# Fitting a nanobody to a helical site on alkylhydroperoxidase

The helices at this site on alkylhydroperoxidase from Pseudomonadota pose a mixed chemical problem. Charged glutamates and polar glutamines and histidines lie among prolines, glycines and hydrophobic side chains, and a binder must make up for the water it displaces from any polar group it covers. All structures and binding outcomes here are computational estimates, and none has been measured.

Target sequence: MTDMHAPVTHEQNDPELIGHLGQVHPMMETRGLAPSLSALIELRASQINQCAYCVNMHVTEARKAGVPQEKLDKVIVWRHTNTFDDAERAVLAWTEALTKLDHHTDYASLRGTLRQHFSEHEITIITTDIAMINMWNRIQVSKH

Starting nanobody: EVQLVESGGGLVQAGGSLRLSCVASGISFKNRTLAWYRQPPGNERDWVATIGYMFTAQADSVKGRFTVSRDNAKNTLYLQMNSLEPEDTATYYCWDDANQIWGQGTLVTVSS

In silico complex, binder last:
């Protein structure tokens, strides 16, 4: 049976290629990105990109990393709560900016806020994590 | 150096089940791309299953019967093999993509 509208299961078709894409993540873990911060980045980007599989996965991983349920419930409205500290808020703003890519975004201002909390190396790792989850969101959403 | 050690192989009747394990020293399996391959007697190694960052995949010949998984707390990769057939007889190998290394292998024999 061939359904012309059936999703393409990329990992089934080329597990080596898809597997190699994933090897960035163990490397990023060794560079000191806190698992709780990574969980917020990945959950928020996945919500914006509306990846159901990704949201489920990142909620599960965030709970394993000890992120309180209150934070998970409120990530989607982070601007309007007092749940997140200034460093987390800077990262969430950066995550939204790099996910939406609005033409008028002031990246320099957002980056200045990040520098108040993170080294340039940490900002590189944060930025790379945002880019990687957006890539995975696209791969997964393509299967909707 | 990283070493991979498989276990859980043995003799089993057709229709039966086995669970293979692979443990590693020197690396964490979390989020890593790992795979199972098998080598039937007198043949080349064939891909069986892969687990990666956000996915698992299985060869068509084992889809629905074999499941790859990992337990990060135990740093262990598993292959759950159900509904085994004589054609599944092979030495099964664990493979770590990042270091491009194989384990020693564990023999599975499925009797008819």

Residues are numbered sequentially along each chain, not by an antibody scheme. Each candidate is made from, and compared with, the working design, meaning the best so far.

## Candidate 1

True or false: asparagine in place of the binder's Tyr53 strengthens predicted binding.

False; predicted binding gets much weaker. This CDR2 tyrosine rests against the target's His25, Met57 and Trp136, whereas the variant has no reliable placement. A small polar amide probably cannot stand in for the ring among these large side chains.

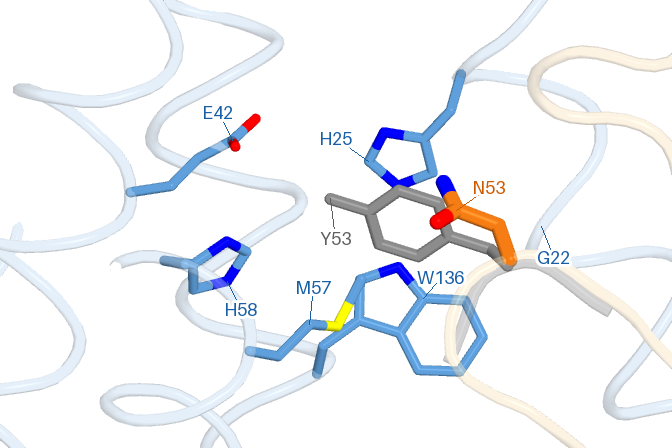
Asparagine in place of Tyr53, laid onto the earlier pose near target His25, Met57 and Trp136, with the old side chain gray, the new one orange and target residues blue. Throughout, dashed lines are the polar contacts of just the one model drawn; some don't hold up in repeat predictions, and the text doesn't count them.

## Candidate 2

Does isoleucine in place of Asn31 leave modelled binding unchanged?

No, modelled binding goes down. Asn31, in CDR1, hydrogen-bonds to the target's Glu29. The variant's position is uncertain, but a hydrocarbon side chain cannot make that bond, which may explain the loss.

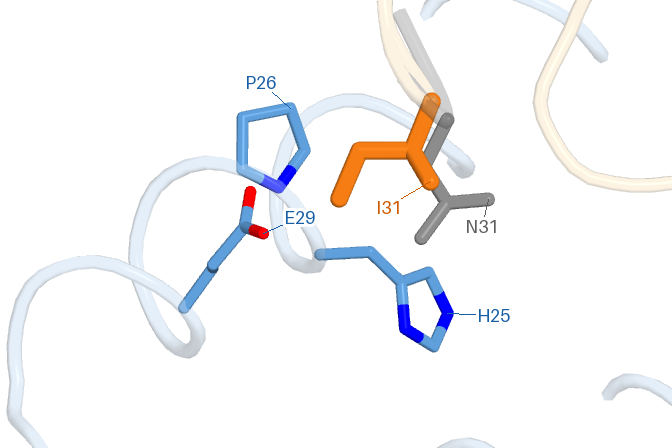
Isoleucine in place of Asn31, near target His25, Pro26 and Glu29.

## Candidate 3

Is predicted binding enhanced by arginine in place of Thr33 and tyrosine in place of Thr56?

No, it is predicted to be greatly diminished. Thr33, in CDR1, lies against the target's Gly19 and hydrogen-bonds to that residue's backbone and to Gln23. Thr56, in CDR2, only grazes target Glu11. No dependable complex emerges. Crowding at position 33 is plausible, but either swap could be responsible.

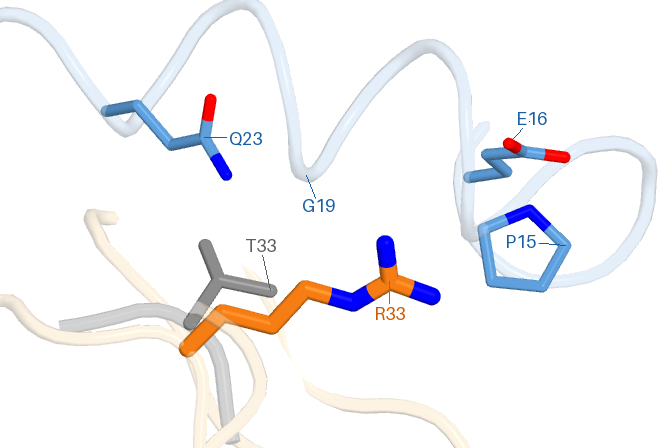
Arginine in place of Thr33, near target Gly19 and Gln23.

## Candidate 4

Can glutamate in place of Lys30, methionine in place of Tyr53 and serine in place of Thr56 be regarded as beneficial?

No, the set is computed to be highly detrimental, and its binding geometry is unresolved. Lys30, in CDR1, brushes the target's Pro26, Glu29 and Glu61, so an acid there may be repelled. The ring at position 53 also disappears, while Thr56 has little contact to lose. These effects cannot be separated.

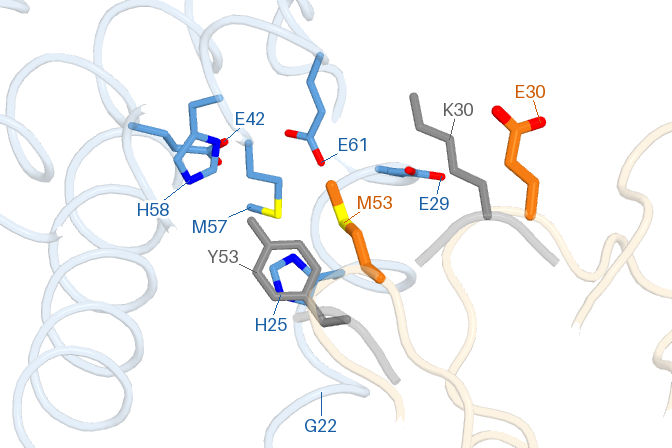
Methionine in place of Tyr53 and glutamate in place of Lys30, near target His25, Glu29, Met57 and Glu61.

## Candidate 5

Is arginine in place of Asn31, with tyrosine in place of Arg32, predicted to improve on the working design?

Yes, it is a predicted improvement, and both CDR1 swaps are carried forward. Where Asn31 offers a hydrogen bond to target Glu29, Arg31 forms salt bridges with Glu29, Glu42 and Glu61 and leans on His25. Tyr32 settles against target Pro26, which Arg32 only skims. A long cation seems suited to the acidic cluster, and an aromatic face to proline, though this candidate cannot divide the credit.

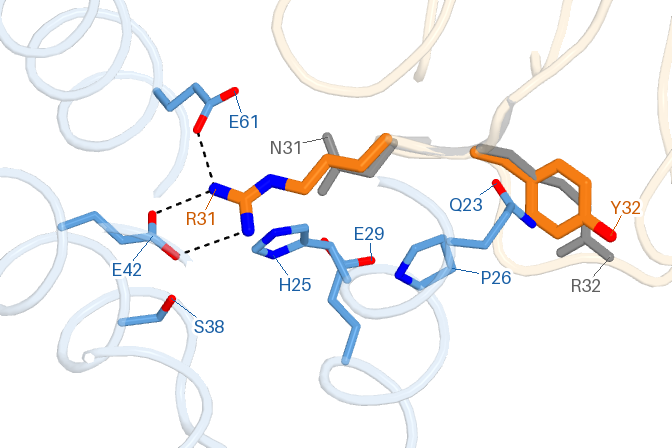
Arginine in place of Asn31 and tyrosine in place of Arg32, near target Pro26, Glu29, Glu42 and Glu61.

## Candidate 6

With histidine in place of Thr33, how well is the nanobody expected to bind?

Probably far less well than before. Threonine fits closely against target Gly19 and Gln23, hydrogen-bonding to each, but the histidine variant cannot be placed with confidence. Glycine lets a partner come right up to the helix backbone, and an imidazole ring may be too bulky for so close an approach.

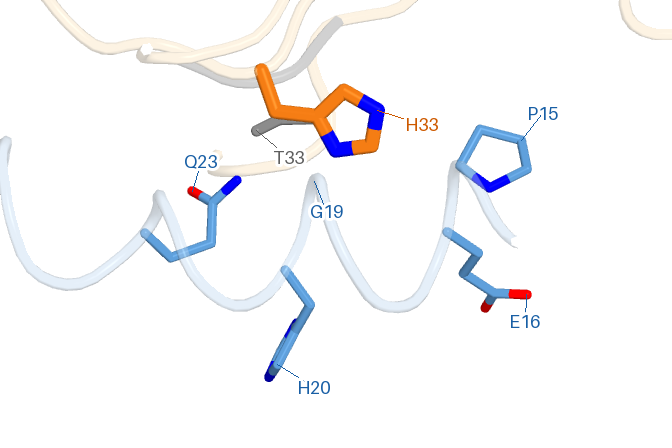
Histidine in place of Thr33, near target Gly19, His20 and Gln23.

## Candidate 7

True or false: arginine in place of Lys30 strengthens modelled binding.

True, modelled binding improves, and Arg30 joins the working design. Lysine hardly reaches target Pro26 and Glu29, whereas arginine makes a salt bridge with Glu29 and rests on Pro35. Since the charge is the same, the gain probably reflects arginine's reach and broad guanidinium group. Contacts also shift in CDR2, where the binder's Tyr53 gains a hydrogen bond to target Glu42 and trades packing on Met57 for His58.

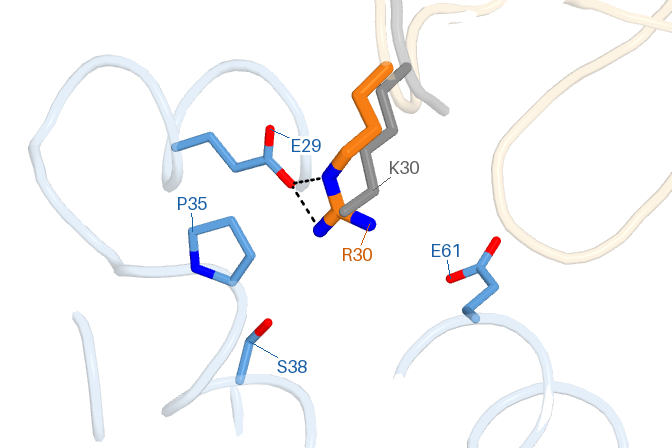
Arginine in place of Lys30, near target Glu29, Pro35 and Glu61.

## Candidate 8

Does leucine in place of Phe55 leave predicted binding unchanged?

No, predicted binding goes up, and Leu55 is kept. This CDR2 position retains target Glu11 and Ile18 and exchanges Gly19 for Pro15, so leucine may match the helix surface better than a flat ring does. The gain comes even though the binder's Arg31 loses target His25 and Glu29, and its Met54 loses a backbone hydrogen bond to the target's own Tyr53.

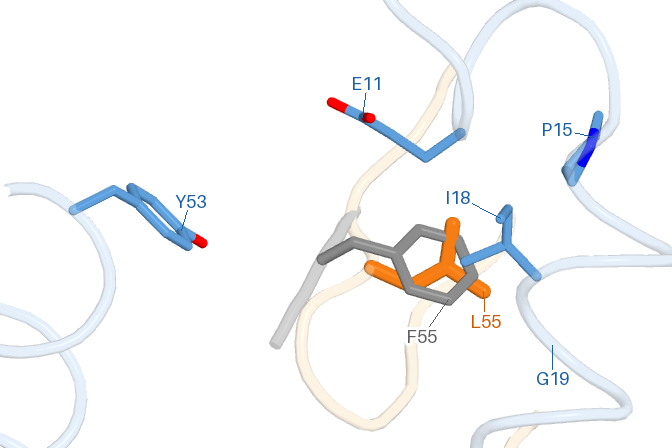
Leucine in place of Phe55, near target Glu11, Pro15 and Ile18.

## Candidate 9

Is computed binding enhanced by valine in place of Thr33 and isoleucine in place of Ala57?

No, computed binding is sharply diminished. Valine sits against target Gly19, Gly22 and Gln23 and keeps the backbone hydrogen bond to Gln23, but threonine's side-chain hydrogen bonds vanish. In CDR2, Ile57 adds target Glu11 to alanine's contact with Gln12. The missing hydroxyl is a likely cost, although isoleucine's bulk may contribute.

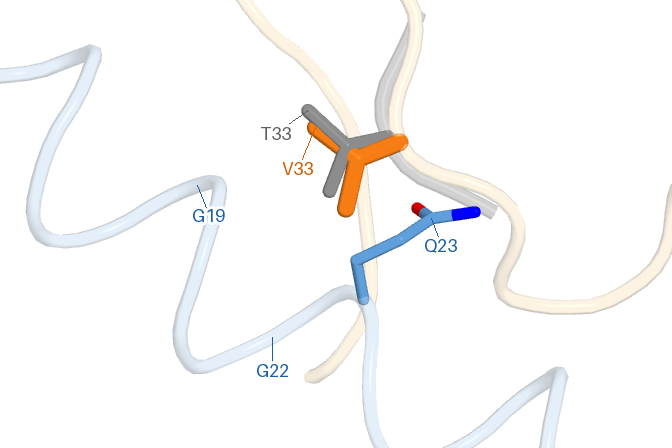
Valine in place of Thr33, near target Gly19, Gly22 and Gln23.

## Candidate 10

Can glycine in place of Ala98 be regarded as beneficial for engaging the target?

No, it is predicted to be detrimental. This CDR3 alanine presses on target Gln23, which glycine scarcely meets. The binder's Thr33 also loses its packing and side-chain hydrogen bond with Gln23, and Arg31 loses its salt bridge to target Glu61. Alanine's methyl may help hold Gln23 in position in this design.

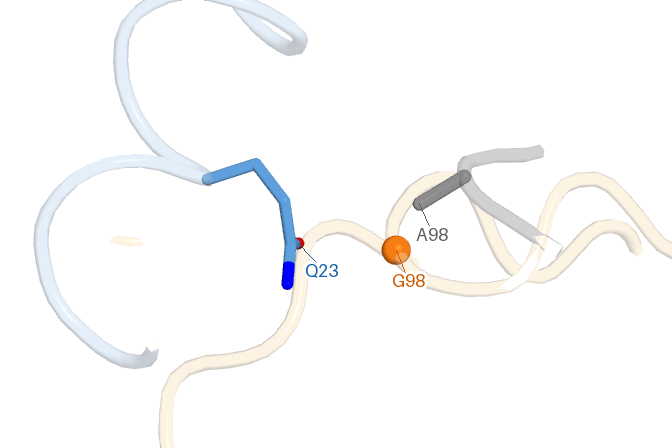
Glycine in place of Ala98, near target Gln23.

## Candidate 11

Are glycine in place of Ala59, leucine in place of Asp97 and glycine in place of Ala98 together predicted to improve on the working design?

Yes, an improvement is predicted, and all three swaps are carried forward. Asp97, in CDR3, sits near the like charge of target Glu16, while Leu97 instead lies against Gly19 and His20. Position 59, in CDR2, has no steady target contact either way, and Gly98 again gives up packing on Gln23. Since Gly98 alone is unfavorable, exchanging repulsion for packing at 97 is the likeliest explanation, though it is not tested separately.

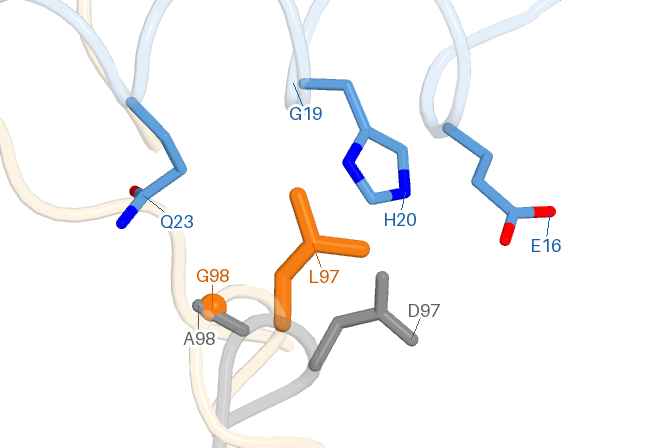
Leucine in place of Asp97 and glycine in place of Ala98, near target Glu16, Gly19, His20 and Gln23.

## Candidate 12

With leucine in place of Arg30 and serine in place of Gly98, how well is the nanobody expected to bind?

Much less well, by prediction. Arg30 now forms salt bridges with target Glu29 and Glu61 and touches Pro35, whereas leucine merely brushes Pro26 and Glu29. Ser98 gains a hydrogen bond to target Gln23, but the binder's Tyr32 loses contact with that residue. The lost charge pairing probably matters most, although the swaps are not separated.

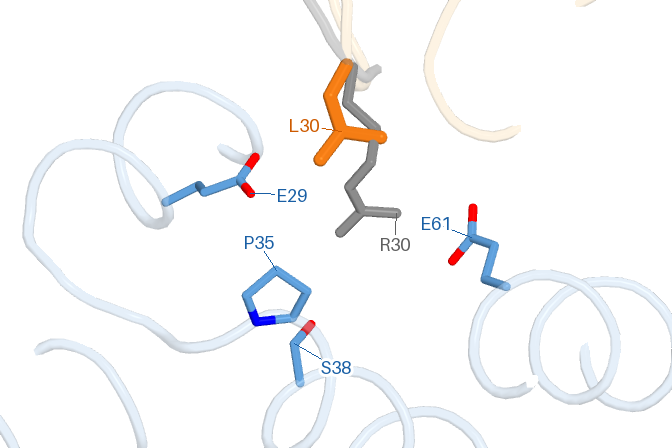
Leucine in place of Arg30, near target Glu29, Pro35 and Glu61.

## Candidate 13

True or false: alanine in place of the binder's Tyr53 strengthens computed binding.

False; computed binding gets weaker. Tyrosine nestles among target His25, Met57, His58 and Trp136 and hydrogen-bonds to His58. Alanine reaches only Gly22 and His25, presumably leaving the pocket underfilled. The neighboring binder residue Met54 gains target His58 but loses Cys54 and Gln140.

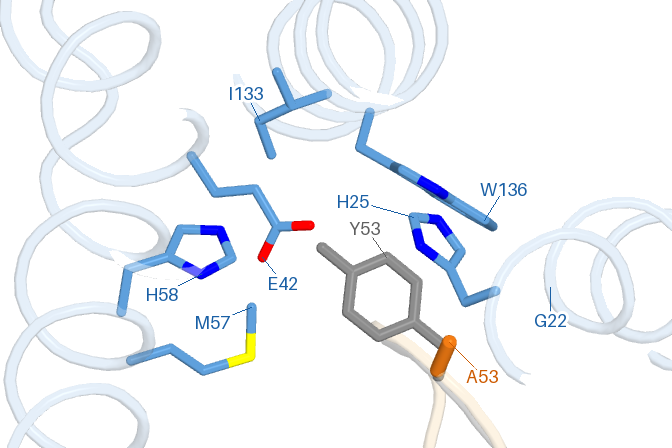
Alanine in place of Tyr53, near target Gly22, His25, Met57, His58 and Trp136.

## Candidate 14

Does valine in place of Thr50 leave predicted binding unchanged?

No, predicted binding goes down. Either side chain at this CDR2 position only grazes target Pro15, so direct contacts do not explain the result. The effect may be indirect, since the binder's Tyr53 loses its hydrogen bond to target His58, and its Met54 and Leu55 lose packing on target Gln140 and Pro15, respectively.

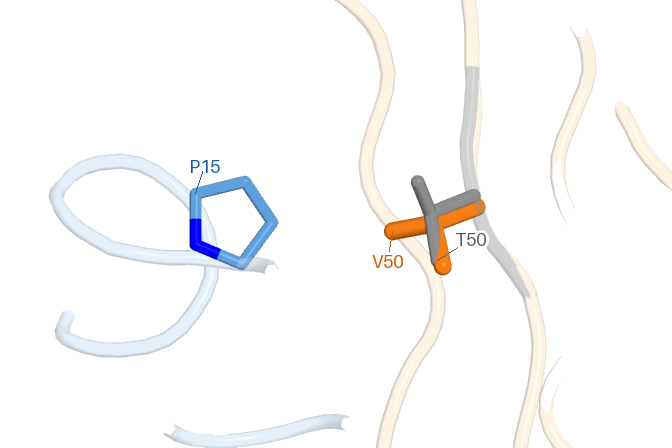
Valine in place of Thr50, near target Pro15.

## Candidate 15

Is modelled binding enhanced by arginine in place of Tyr32?

No, modelled binding is diminished. Tyrosine covers target Gln23 and Pro26, while the restored arginine keeps only Pro26, and the binder's Thr33 also stops packing against Gln23. This reversal isolates one swap from candidate 5 and suggests that the ring contributes in its own right.

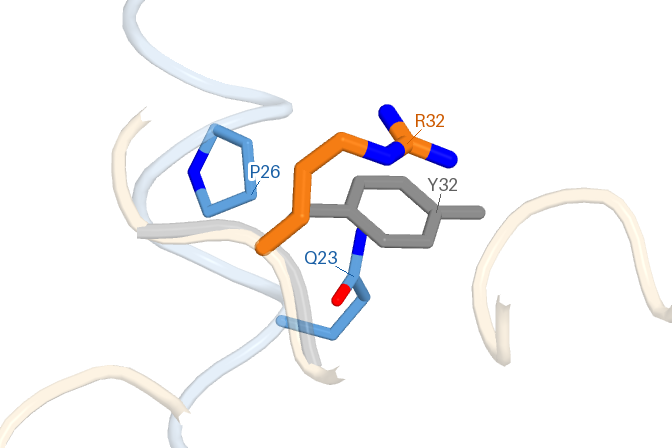
Arginine in place of Tyr32, near target Gln23 and Pro26.

## Candidate 16

Can glutamine in place of the binder's Tyr53 be regarded as beneficial?

No, it is predicted to be strongly detrimental. Glutamine touches target Gly22, His25 and Trp136 but lacks tyrosine's contacts with Met57 and His58. Both amides tried here cost more than alanine, though asparagine is tested in an earlier design. Lost size is therefore not the whole explanation, and burying an amide without good hydrogen-bond partners may add a penalty.

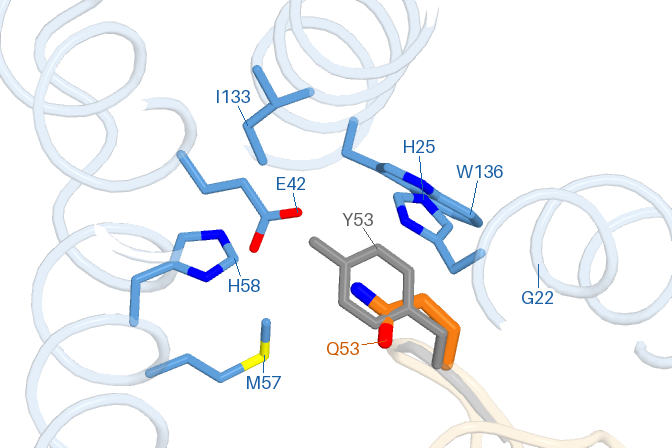
Glutamine in place of Tyr53, near target His25, Met57, His58 and Trp136.

## Candidate 17

Is leucine in place of Thr33, with histidine in place of Gly98, predicted to improve on the working design?

No, the prediction is a large step backward, with no trustworthy bound arrangement. Leucine lacks the hydroxyl that Thr33 offers target Gly19 and Gln23, and histidine adds bulk where glycine just skims Gln23. Either or both could disturb the fit against this helix.

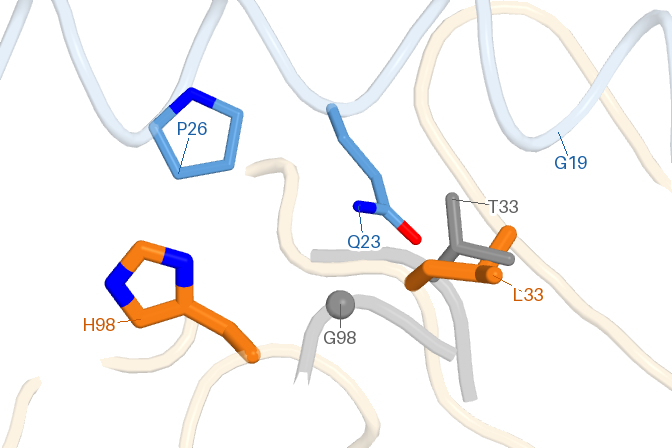
Leucine in place of Thr33 and histidine in place of Gly98, near target Gly19, Gln23 and Pro26.

## Candidate 18

With glutamine in place of Arg30, valine in place of Thr33 and isoleucine in place of Leu55, how well is the nanobody expected to bind?

Probably far less well than before. Gln30 forfeits the salt bridges to target Glu29 and Glu61, and Val33 again packs without side-chain hydrogen bonds. Ile55 keeps target Ile18 but exchanges Glu11 and Pro15 for Trp136. The lost polar contacts are plausible causes, yet no single swap can be blamed.

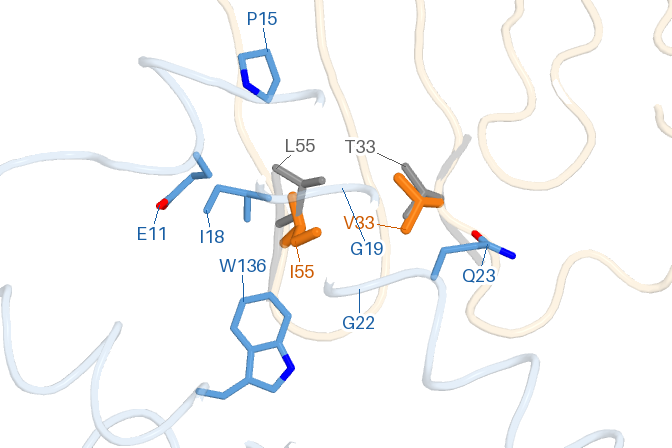
Valine in place of Thr33 and isoleucine in place of Leu55, near target Ile18, Gly19, Gln23 and Trp136.

## What this target wants from a binder

The best design is candidate 11, which has a confidently modelled interface and is predicted to bind far better than the start. It carries the new residues Arg30, Arg31, Tyr32, Leu55, Gly59, Leu97 and Gly98.

Final sequence: EVQLVESGGGLVQAGGSLRLSCVASGISFRRYTLAWYRQPPGNERDWVATIGYMLTAQGDSVKGRFTVSRDNAKNTLYLQMNSLEPEDTATYYCWDLGNQIWGQGTLVTVSS

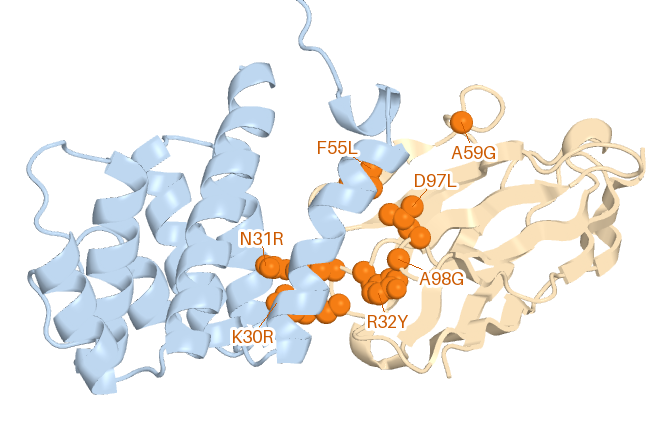
The whole final complex, with the target pale blue, the binder pale orange and side chains that differ from the start as orange spheres.

In CDR1, the predictions favor long cations at 30 and 31 facing target Glu29, Glu42 and Glu61, although only Arg30 is tested alone. They also favor an aromatic ring at 32 over target Gln23 and Pro26, and a small, hydroxyl-bearing threonine at 33 against Gly19 and Gln23.

In CDR2, they favor tyrosine at 53 among target His25, Met57, His58 and Trp136, and leucine at 55 against Glu11, Pro15 and Ile18. The binder's Trp47 and Met54 add packing and its Gln58 a backbone hydrogen bond, but none of these is varied. In CDR3, a nonpolar residue at 97 appears preferable to an acid near target Glu16. The glycines at 59 and 98 have no demonstrated benefit of their own.

The predictions argue against adding bulk or removing the hydroxyl at 33, replacing the ring at 53 (especially with an amide), giving up the positive charge at 30, and placing isoleucine at 31 or valine at 50.